Designing a minibinder against a Bacillaceae GAF domain

The starting design is a helical minibinder of 67 residues, modelled against a GAF domain-containing protein from Bacillaceae.

Target: MNIDILTNLNLRTSSDFSAIAIVDPIHHQIRWRDAVGSINQRYKGMRKMYGSGIIGAVVRHGRLIVIDESVSDAEEKRLQSPIMLAENLYSAIATTIVVNQEAIGGLLVGSRSKRTYLSEDIEYVLEKAKELGLLIENENKSRN

Starting design: MSEQEELVEMLLRAGDDAGYSLALAMDGDPDEDLPDATPAERRLIELARTDPAEFERVLREWLRRIR

Folding the sequences together gives this model.
Amino acid sequence: MNIDILTNLNLRTSSDFSAIAIVDPIHHQIRWRDAVGSINQRYKGMRKMYGSGIIGAVVRHGRLIVIDESVSDAEEKRLQSPIMLAENLYSAIATTIVVNQEAIGGLLVGSRSKRTYLSEDIEYVLEKAKELGLLIENENKSRN
Amino acid sequence: MSEQEELVEMLLRAGDDAGYSLALAMDGDPDEDLPDATPAERRLIELARTDPAEFERVLREWLRRIR
């Protein structure tokens, strides 16, 4: 289910990597949970301090972040984004995943090439972030 | 060979894992991450803590070399 959405994100935005990160407020961390197109499985071991990295930034600001060729300081922003370095991403879109008006995590989509994302790419990512929020909420209910 | 040159060569030999090793050093918790870190990753974690400017020079040189 989440993997299908991530696969479609890569196909529809012509991207190489997509992943879901989840906020752990108890440990003040953001952890990567699911990914499609990863180089290996090491993304699972990445634990971000709660305000750092690209997912921390979108959660903190409440606005999506695009790092691509349309941004004049894209390389500097890339260097400040550990997942982009780890997965060799040169372009990315990141946004929050929200459930019941609370940011529970983030969605990242990225390309291993230098490119510029289109408005329709961004809109698709935002739409899928909402869909993922609903799926994650339903998964939590089913565990009971 | 300088420490910078050694670390960059280690990262080049690590191939696809180099970015993950750098990411661990940038954003990890040394107390939590050191027990599981490779020897190369331990050197990077320590450098990032004790000499952030030199860590950045290593990162940027590695990026230049893989371009």
């Amino acid at each position: 289910m989440n993997i299908d959405i991530l696969t479609n994100l890569n196909l529809r935005t012509s991207s190489d990597f997509s992943a879901i990160a989840i906020v752990d407020p108890i440990h003040h961390q953001i952890r990567w949970r699911d990914a499609v197109g990863s180089i290996n499985q090491r993304y699972k071991g990445m634990r971000k301090m709660y305000g750092s990295g690209i997912i921390g930034a979108v959660v903190r600001h409440g606005r999506l972040i695009v790092i691509d060729e349309s941004v004049s300081d894209a390389e500097e922003k890339r260097l400040q984004s550990p997942i982009m370095l780890a997965e060799n991403l040169y372009s990315a879109i990141a946004t929050t995943i929200v459930v019941n008006q609370e940011a529970i995590g983030g969605l990242l989509v990225g390309s291993r090439s230098k490119r510029t994302y289109l408005s329709e790419d961004i809109e698709y990512v935002l739409e899928k972030a909402k869909e993922l929020g609903l799926l994650i909420e339903n998964e939590n209910k089913s565990r009971n | 060979m300088s420490e910078q040159e050694e670390l960059v060569e280690m990262l080049l030999r690590a191939g696809d894992d180099a970015g993950y090793s750098l990411a661990l050093a940038m954003d990890g918790d040394p107390d939590e991450d050191l027990p599981d870190a490779t020897p190369a990753e331990r050197r990077l974690i320590e450098l990032a803590r004790t000499d952030p400017a030199e860590f950045e020079r290593v990162l940027r040189e590695w990026l230049r070399r893989i371009r």

The binder docks mainly through helices 2 and 4. On helix 2, Y20 lies among target N40, R42, Y43, M46, A86 and E87, while A23, M26 and D27 gather around target P82. Binder D17 and E41 form salt bridges with target R42. On helix 4, L59 and L63 rest against target L79, and R60 and R67 pair with target E76 and E75.

All structures and changes in binding here come from computation, not experiment. Each round makes swaps in the binder and is compared with the incumbent, the best design so far. Swaps carry forward only when they produce a new incumbent.

1. What does D16->N + Y20->N do to the starting design? Prediction: a large loss. Loop residue D16 only grazes the target, whereas Y20 fills a broad patch and hydrogen-bonds to target E87 and the Y43 backbone. The variant cannot be placed reliably. Losing the ring without an adequate substitute is a plausible cause, though the swaps are not separated.

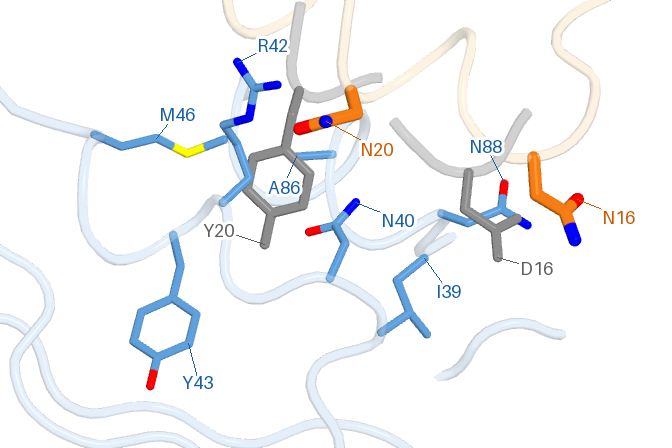
D16->N + Y20->N near target N40, R42, Y43 and A86, with old side chains in gray, new ones in orange and target residues in blue. Throughout, dashed lines are the polar contacts of just the one model drawn; the description keeps to bonds found in a majority of the models.

2. How does L63->A, on helix 4, fare? Prediction: it scores above the incumbent and replaces it. Alanine still touches target L79, so leucine's bulk seems unnecessary. Elsewhere, binder E32 gains a salt bridge to target K48, and binder D27 trades contact with K48 for M49. The smaller side chain may let the binder settle differently.

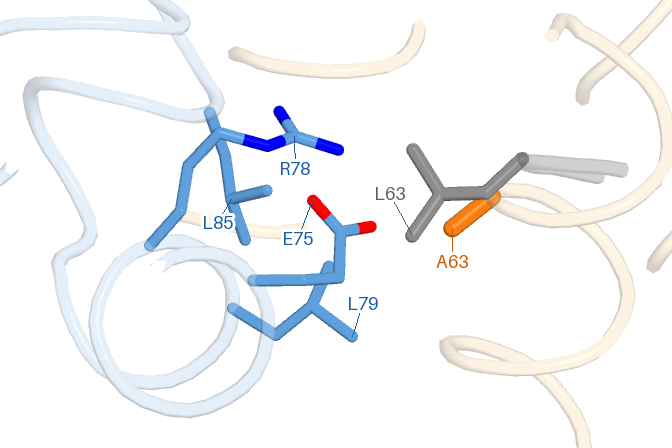
L63->A beside target E75, R78, L79 and L85.

3. With A63 in place, what follows from A23->Q + E32->I? Prediction: affinity is computed to be far lower. Q23 keeps alanine's contact with target P82 and reaches M46, but I32, in a loop, cannot maintain the salt bridge to target K48. The lost charge pair or crowding at position 23 could be responsible.

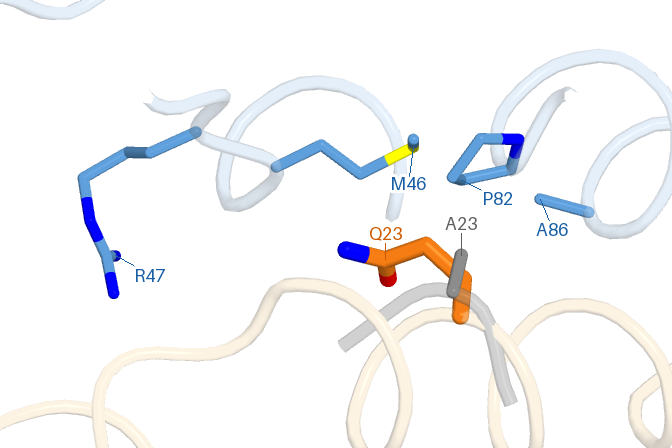
A23->Q near target M46, R47, P82 and A86.

4. Does Y20->W + A63->G help or hurt? Prediction: the pair scores below the incumbent. Tryptophan covers much of tyrosine's patch but loses the hydrogen bond to target E87. Glycine hardly reaches target L79 and tends to destabilize helices. A new contact between binder W62 and target L85 apparently does not compensate.

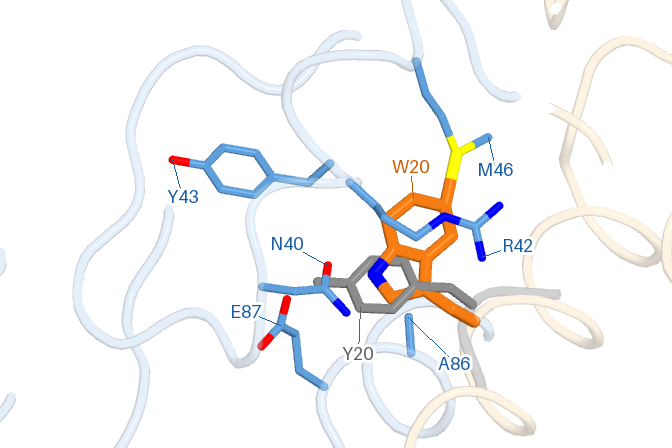
Y20->W among target R42, Y43, M46, A86 and E87.

5. What about L24->R + L59->F, on helices 2 and 4? Prediction: the pair is computed to be strongly unfavorable. L24 sits at the edge of the interface, and arginine there brings a positive charge close to target R42, suggesting repulsion. F59 touches target L79 and L85 just as leucine does. Binder D27 also loses its hydrogen bond to target S52.

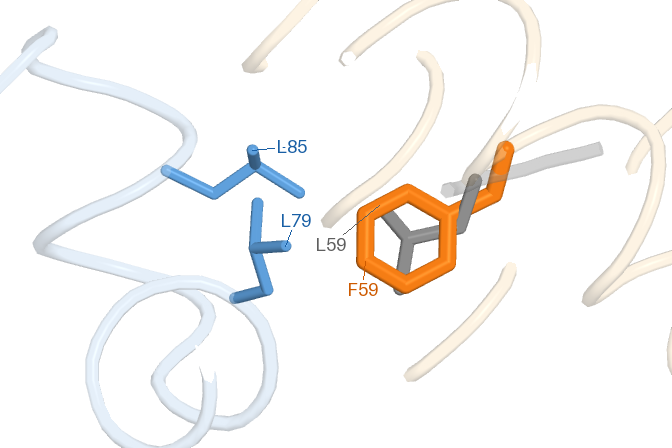
L59->F beside target L79 and L85.

6. How do the neighboring swaps M26->V + D27->L compare? Prediction: they score far below the incumbent. M26 spans target Q80, P82 and L85, while the shorter valine reaches only P82. D27 hydrogen-bonds to the target loop from Y50 to S52, whereas leucine simply leans on K48 and P82. Binder D17 and E32 lose their salt bridges too, so the cost may be widely spread.

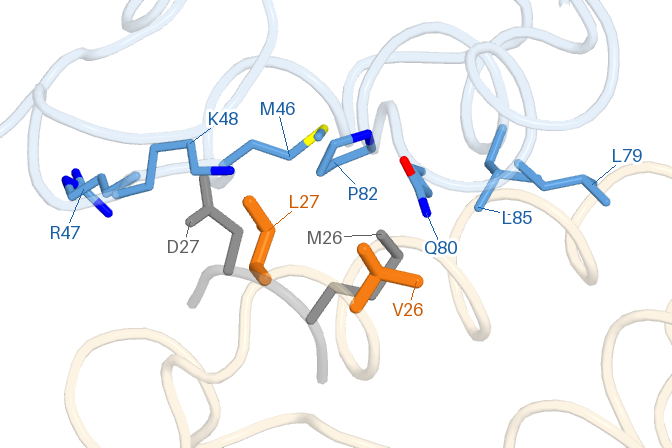
M26->V + D27->L near target K48, Q80, P82 and L85.

7. What is the effect of A23->E + D29->F? Prediction: a large loss. A23 sits against target P82, and loop residue D29 only brushes target Q29, K48 and Y50. The variant has no dependable docking position. A long, charged side chain may fit poorly in alanine's place, but the phenylalanine could also contribute.

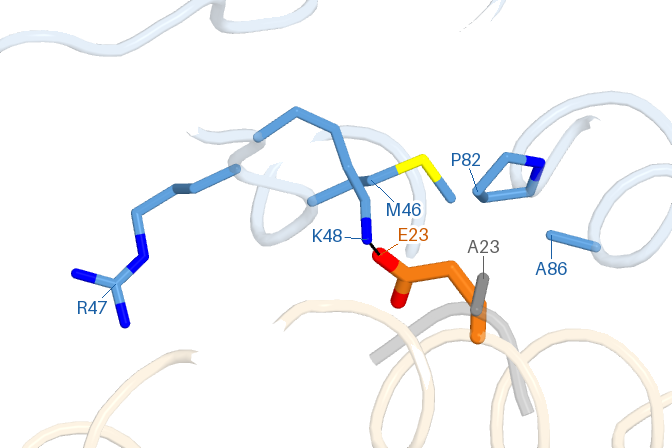
A23->E near target M46, K48, P82 and A86.

8. Where does M26->I + L59->Y rank? Prediction: far below the incumbent. Isoleucine retains target L85 but gives up Q80 and P82. Y59 gains hydrogen bonds to target E75 and R78, yet leaves L85, and binder R60 loses its salt bridge to target E76. The new hydrogen bonds appear not to repay the contacts they accompany in being lost.

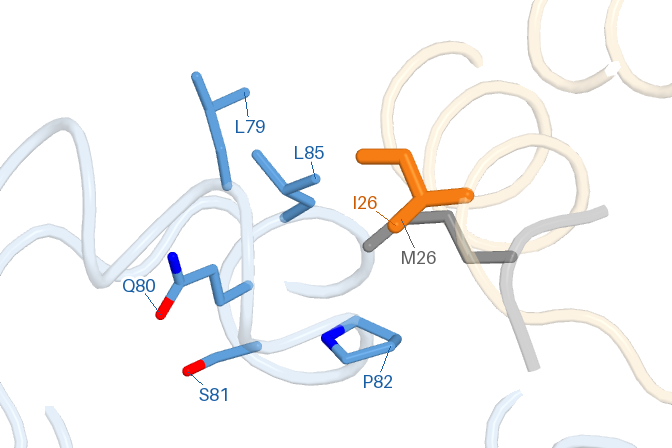
M26->I near target Q80, P82 and L85.

9. What happens with G19->P + D27->S, both on helix 2? Prediction: computed affinity is much lower. The binder shifts, and S27 makes a backbone hydrogen bond to target R47 in place of aspartate's bonds to Y50, G51 and S52. P19 touches target L85, but binder M26 loses it. Proline lacks a backbone NH and may distort the helix.

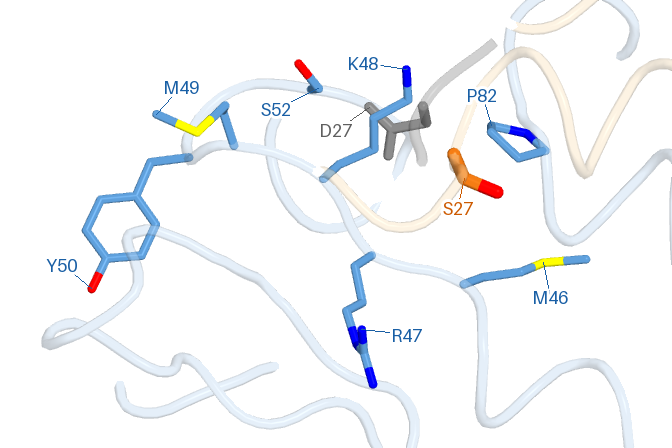
D27->S near target M46, R47, K48, S52 and P82.

10. What does E32->D + L59->F bring? Prediction: a large loss. Aspartate keeps the charge but is one carbon shorter, and the salt bridge to target K48 disappears. F59 again preserves contact with target L79 and L85. Both rounds containing F59 score poorly, which casts suspicion on its bulk without isolating it.

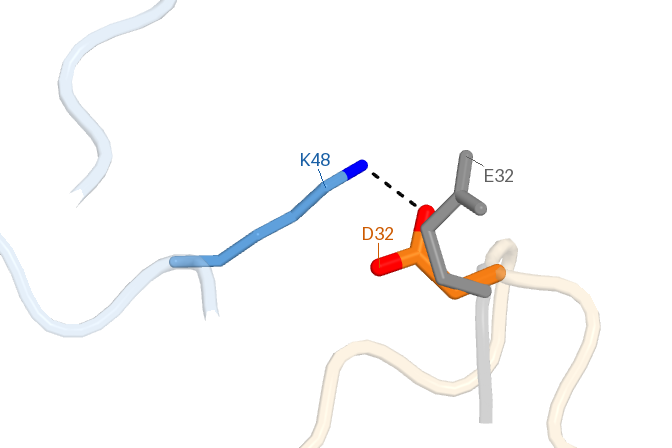
E32->D beside target K48.

11. How does Y20->D + E41->W fare? Prediction: it is computed to be very unfavorable. The swaps remove tyrosine's broad contact and the salt bridge from E41, on helix 3, to target R42. The resulting placement is too uncertain to show whether D20 could pair with that arginine instead.

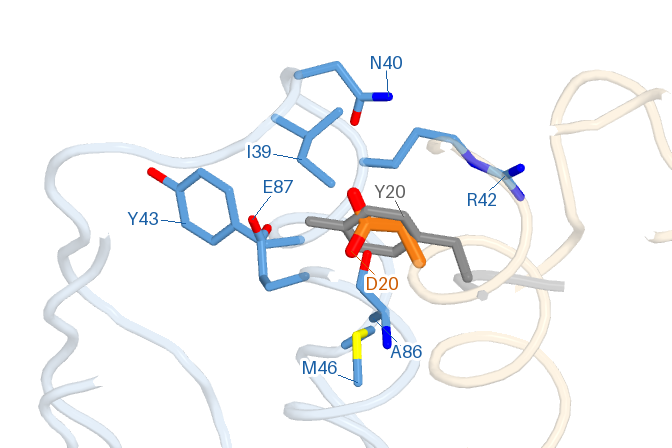
Y20->D, laid onto the incumbent's pose, near target N40, R42, Y43 and E87.

12. What comes of D27->Q + D33->E? Prediction: it scores about level with the incumbent, which stays. Neither residue at loop position 33 holds a steady contact. Q27 gives up the hydrogen bonds to target Y50, G51 and S52 and lies against K48 and P82, while binder Y20 gains a bond to the target R42 backbone. Aspartate's loop bonds therefore seem dispensable, and their loss alone cannot explain rounds 6 and 9.

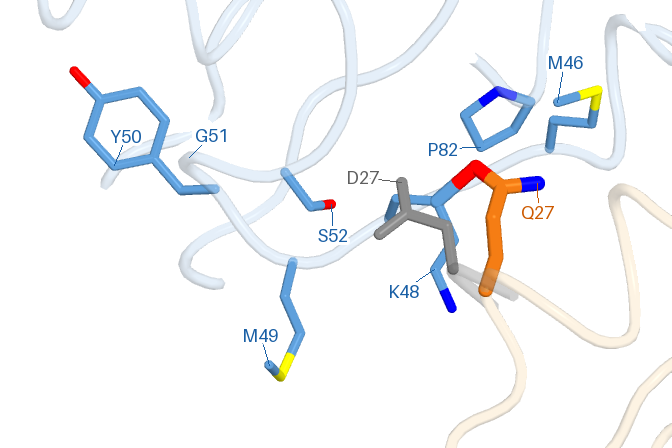
D27->Q near target K48, Y50, G51, S52 and P82.

13. What is the result of A23->F + D27->F? Prediction: affinity is expected to be far lower. Both original side chains touch target P82 from successive helical turns, and the variant finds no convincing placement. Two rings may be too bulky here, and neither can supply aspartate's polar interactions.

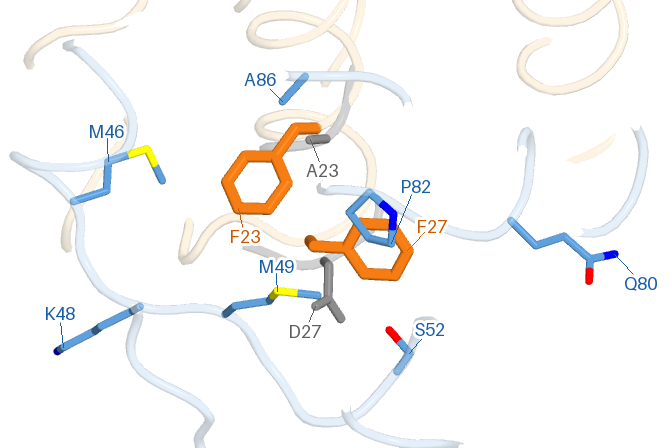
A23->F + D27->F near target M46, K48, P82 and A86.

14. And M26->V + D27->F? Prediction: this pair scores far below the incumbent. F27 lies along target Q80, S81 and P82, while V26 has no lasting target contact. Binder A63 also loses target L79. The ring may intrude on space that methionine used, though either swap could carry the penalty.

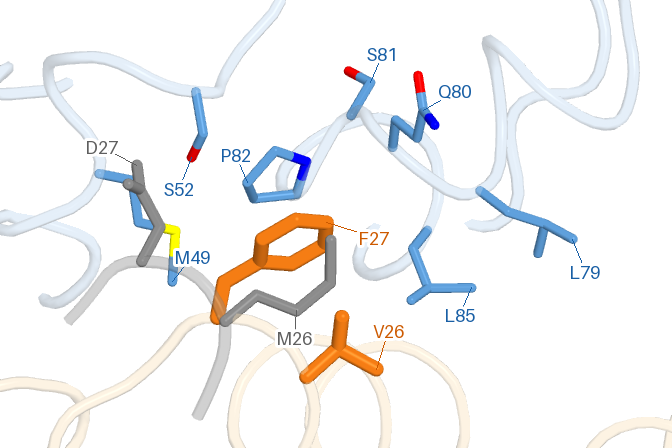
M26->V + D27->F near target Q80, S81, P82 and L85.

15. How does Y20->E + A63->S compare? Prediction: a gain, and the variant becomes the incumbent. E20 exchanges tyrosine's broad patch for a salt bridge to target R42 and hydrogen bonds to the Q41 and R42 backbone. S63 keeps target L79 and adds a hydrogen bond to E75. The binder shifts, bringing its A23 and L24 against target Y43, while its D17 lets go of N40 and R42. Glutamate's reach and charge may provide an anchor that the shorter N20 and D20 do not, but the credit belongs to the pair.

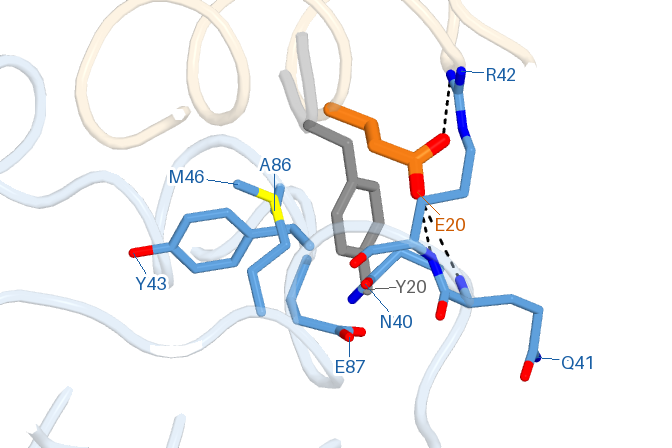
Y20->E near target N40, Q41, R42 and Y43.

16. With E20 and S63 carried forward, what does D27->M + I66->T do? Prediction: computed affinity is lower. In the new pose, D27 hydrogen-bonds to target Y43 and touches K48 and P82. Methionine turns to target M46 and M49 instead, and binder A23 and L24 lose Y43. On helix 4, T66 drops isoleucine's faint contact with target Y90. Loosening around Y43 is a likely cost.

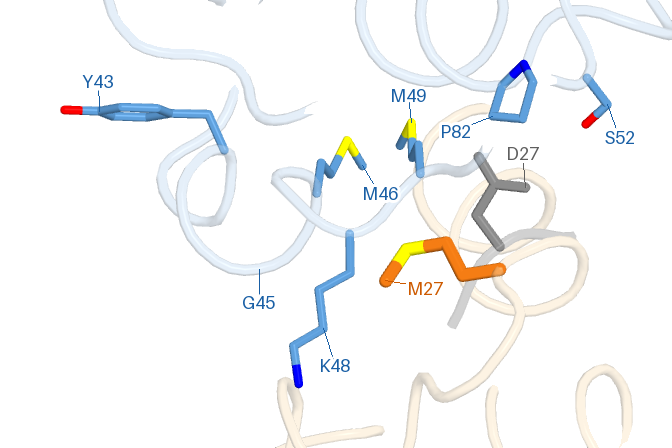
D27->M near target Y43, M46, K48, M49 and P82.

17. What does D27->M do alone? Prediction: a large loss. M27 keeps target K48 and P82 but loses the hydrogen bond to Y43. Binder L24 also leaves Y43, and E20 loses its bond to the target R42 backbone. Aspartate thus appears to steady the neighboring contacts in this pose. The contacts do not explain why the loss is milder with T66 present.

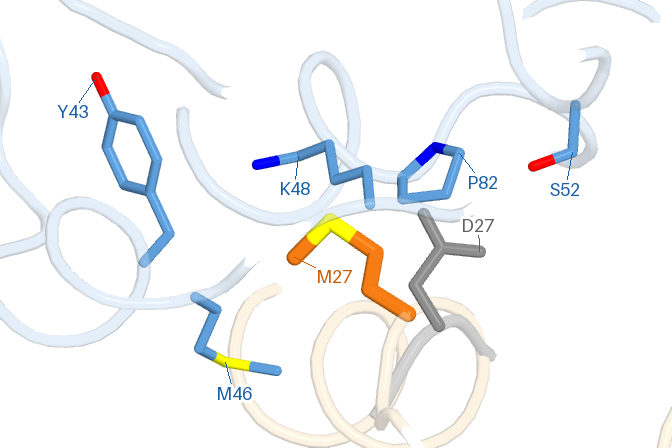
D27->M near target Y43, K48 and P82.

18. How does L24->W, on helix 2, fare? Prediction: it is computed to be strongly unfavorable. Leucine now nestles against target R42, Y43 and M46, whereas tryptophan keeps R42 and M46 but loses Y43. As this is the only swap, the site seems to suit a moderate aliphatic side chain better than a large, rigid ring.

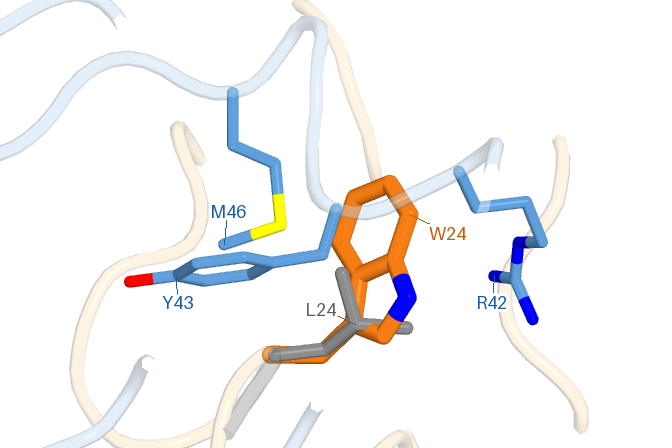
L24->W beside target R42, Y43 and M46.

19. What follows from D27->V + R60->Y? Prediction: the pair scores far below the incumbent. Valine touches target M46, K48 and P82 but cannot hydrogen-bond to Y43, and the same E20 and L24 contacts vanish as in round 17. On helix 4, Y60 exchanges the salt bridge to target E76 for contact with L79. Both swaps sacrifice a polar interaction, and either may matter.

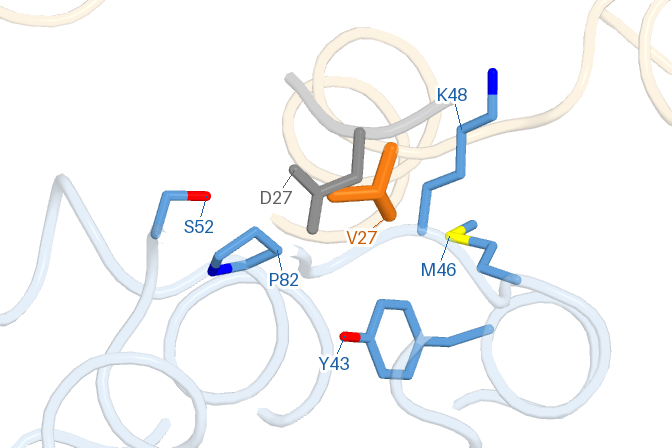
D27->V near target Y43, M46, K48 and P82.

The best design overall comes from round 15 and differs from the start by Y20->E + L63->S, with position 63 passing through alanine. Its predicted affinity is far higher than the starting design's, and its interface is modelled with confidence.

Final design: MSEQEELVEMLLRAGDDAGESLALAMDGDPDEDLPDATPAERRLIELARTDPAEFERVLREWSRRIR

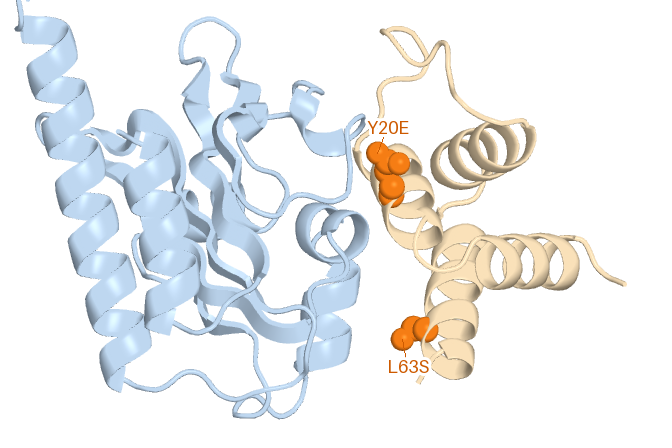
The whole final complex, with the target in pale blue, the binder in pale orange and the side chains that differ from the start as orange spheres.

The predictions favor a binder that meets the target's N40 to R42 loop with acidic side chains: glutamate at position 20 for the R42 side chain and nearby backbone, supported by E41. Around target Y43, M46 and P82, they favor a small A23, an aliphatic L24, a long, flexible M26 and a polar residue at 27. Aspartate there bonds to target Y43 in the final pose, and glutamine is tolerated in the earlier one. On helix 4, they favor L59 against target L79, R60 opposite E76, and a small residue at 63, where serine can also bond to E75.

The clearest swaps to avoid in the final pose are tryptophan at 24 and methionine at 27. Evidence from paired swaps also argues against short polar residues at 20, larger residues at 23, positive charge facing target R42, beta-branched residues at 26, other hydrophobic residues at 27, aromatics at 59, and proline or glycine introduced into the contacting helices.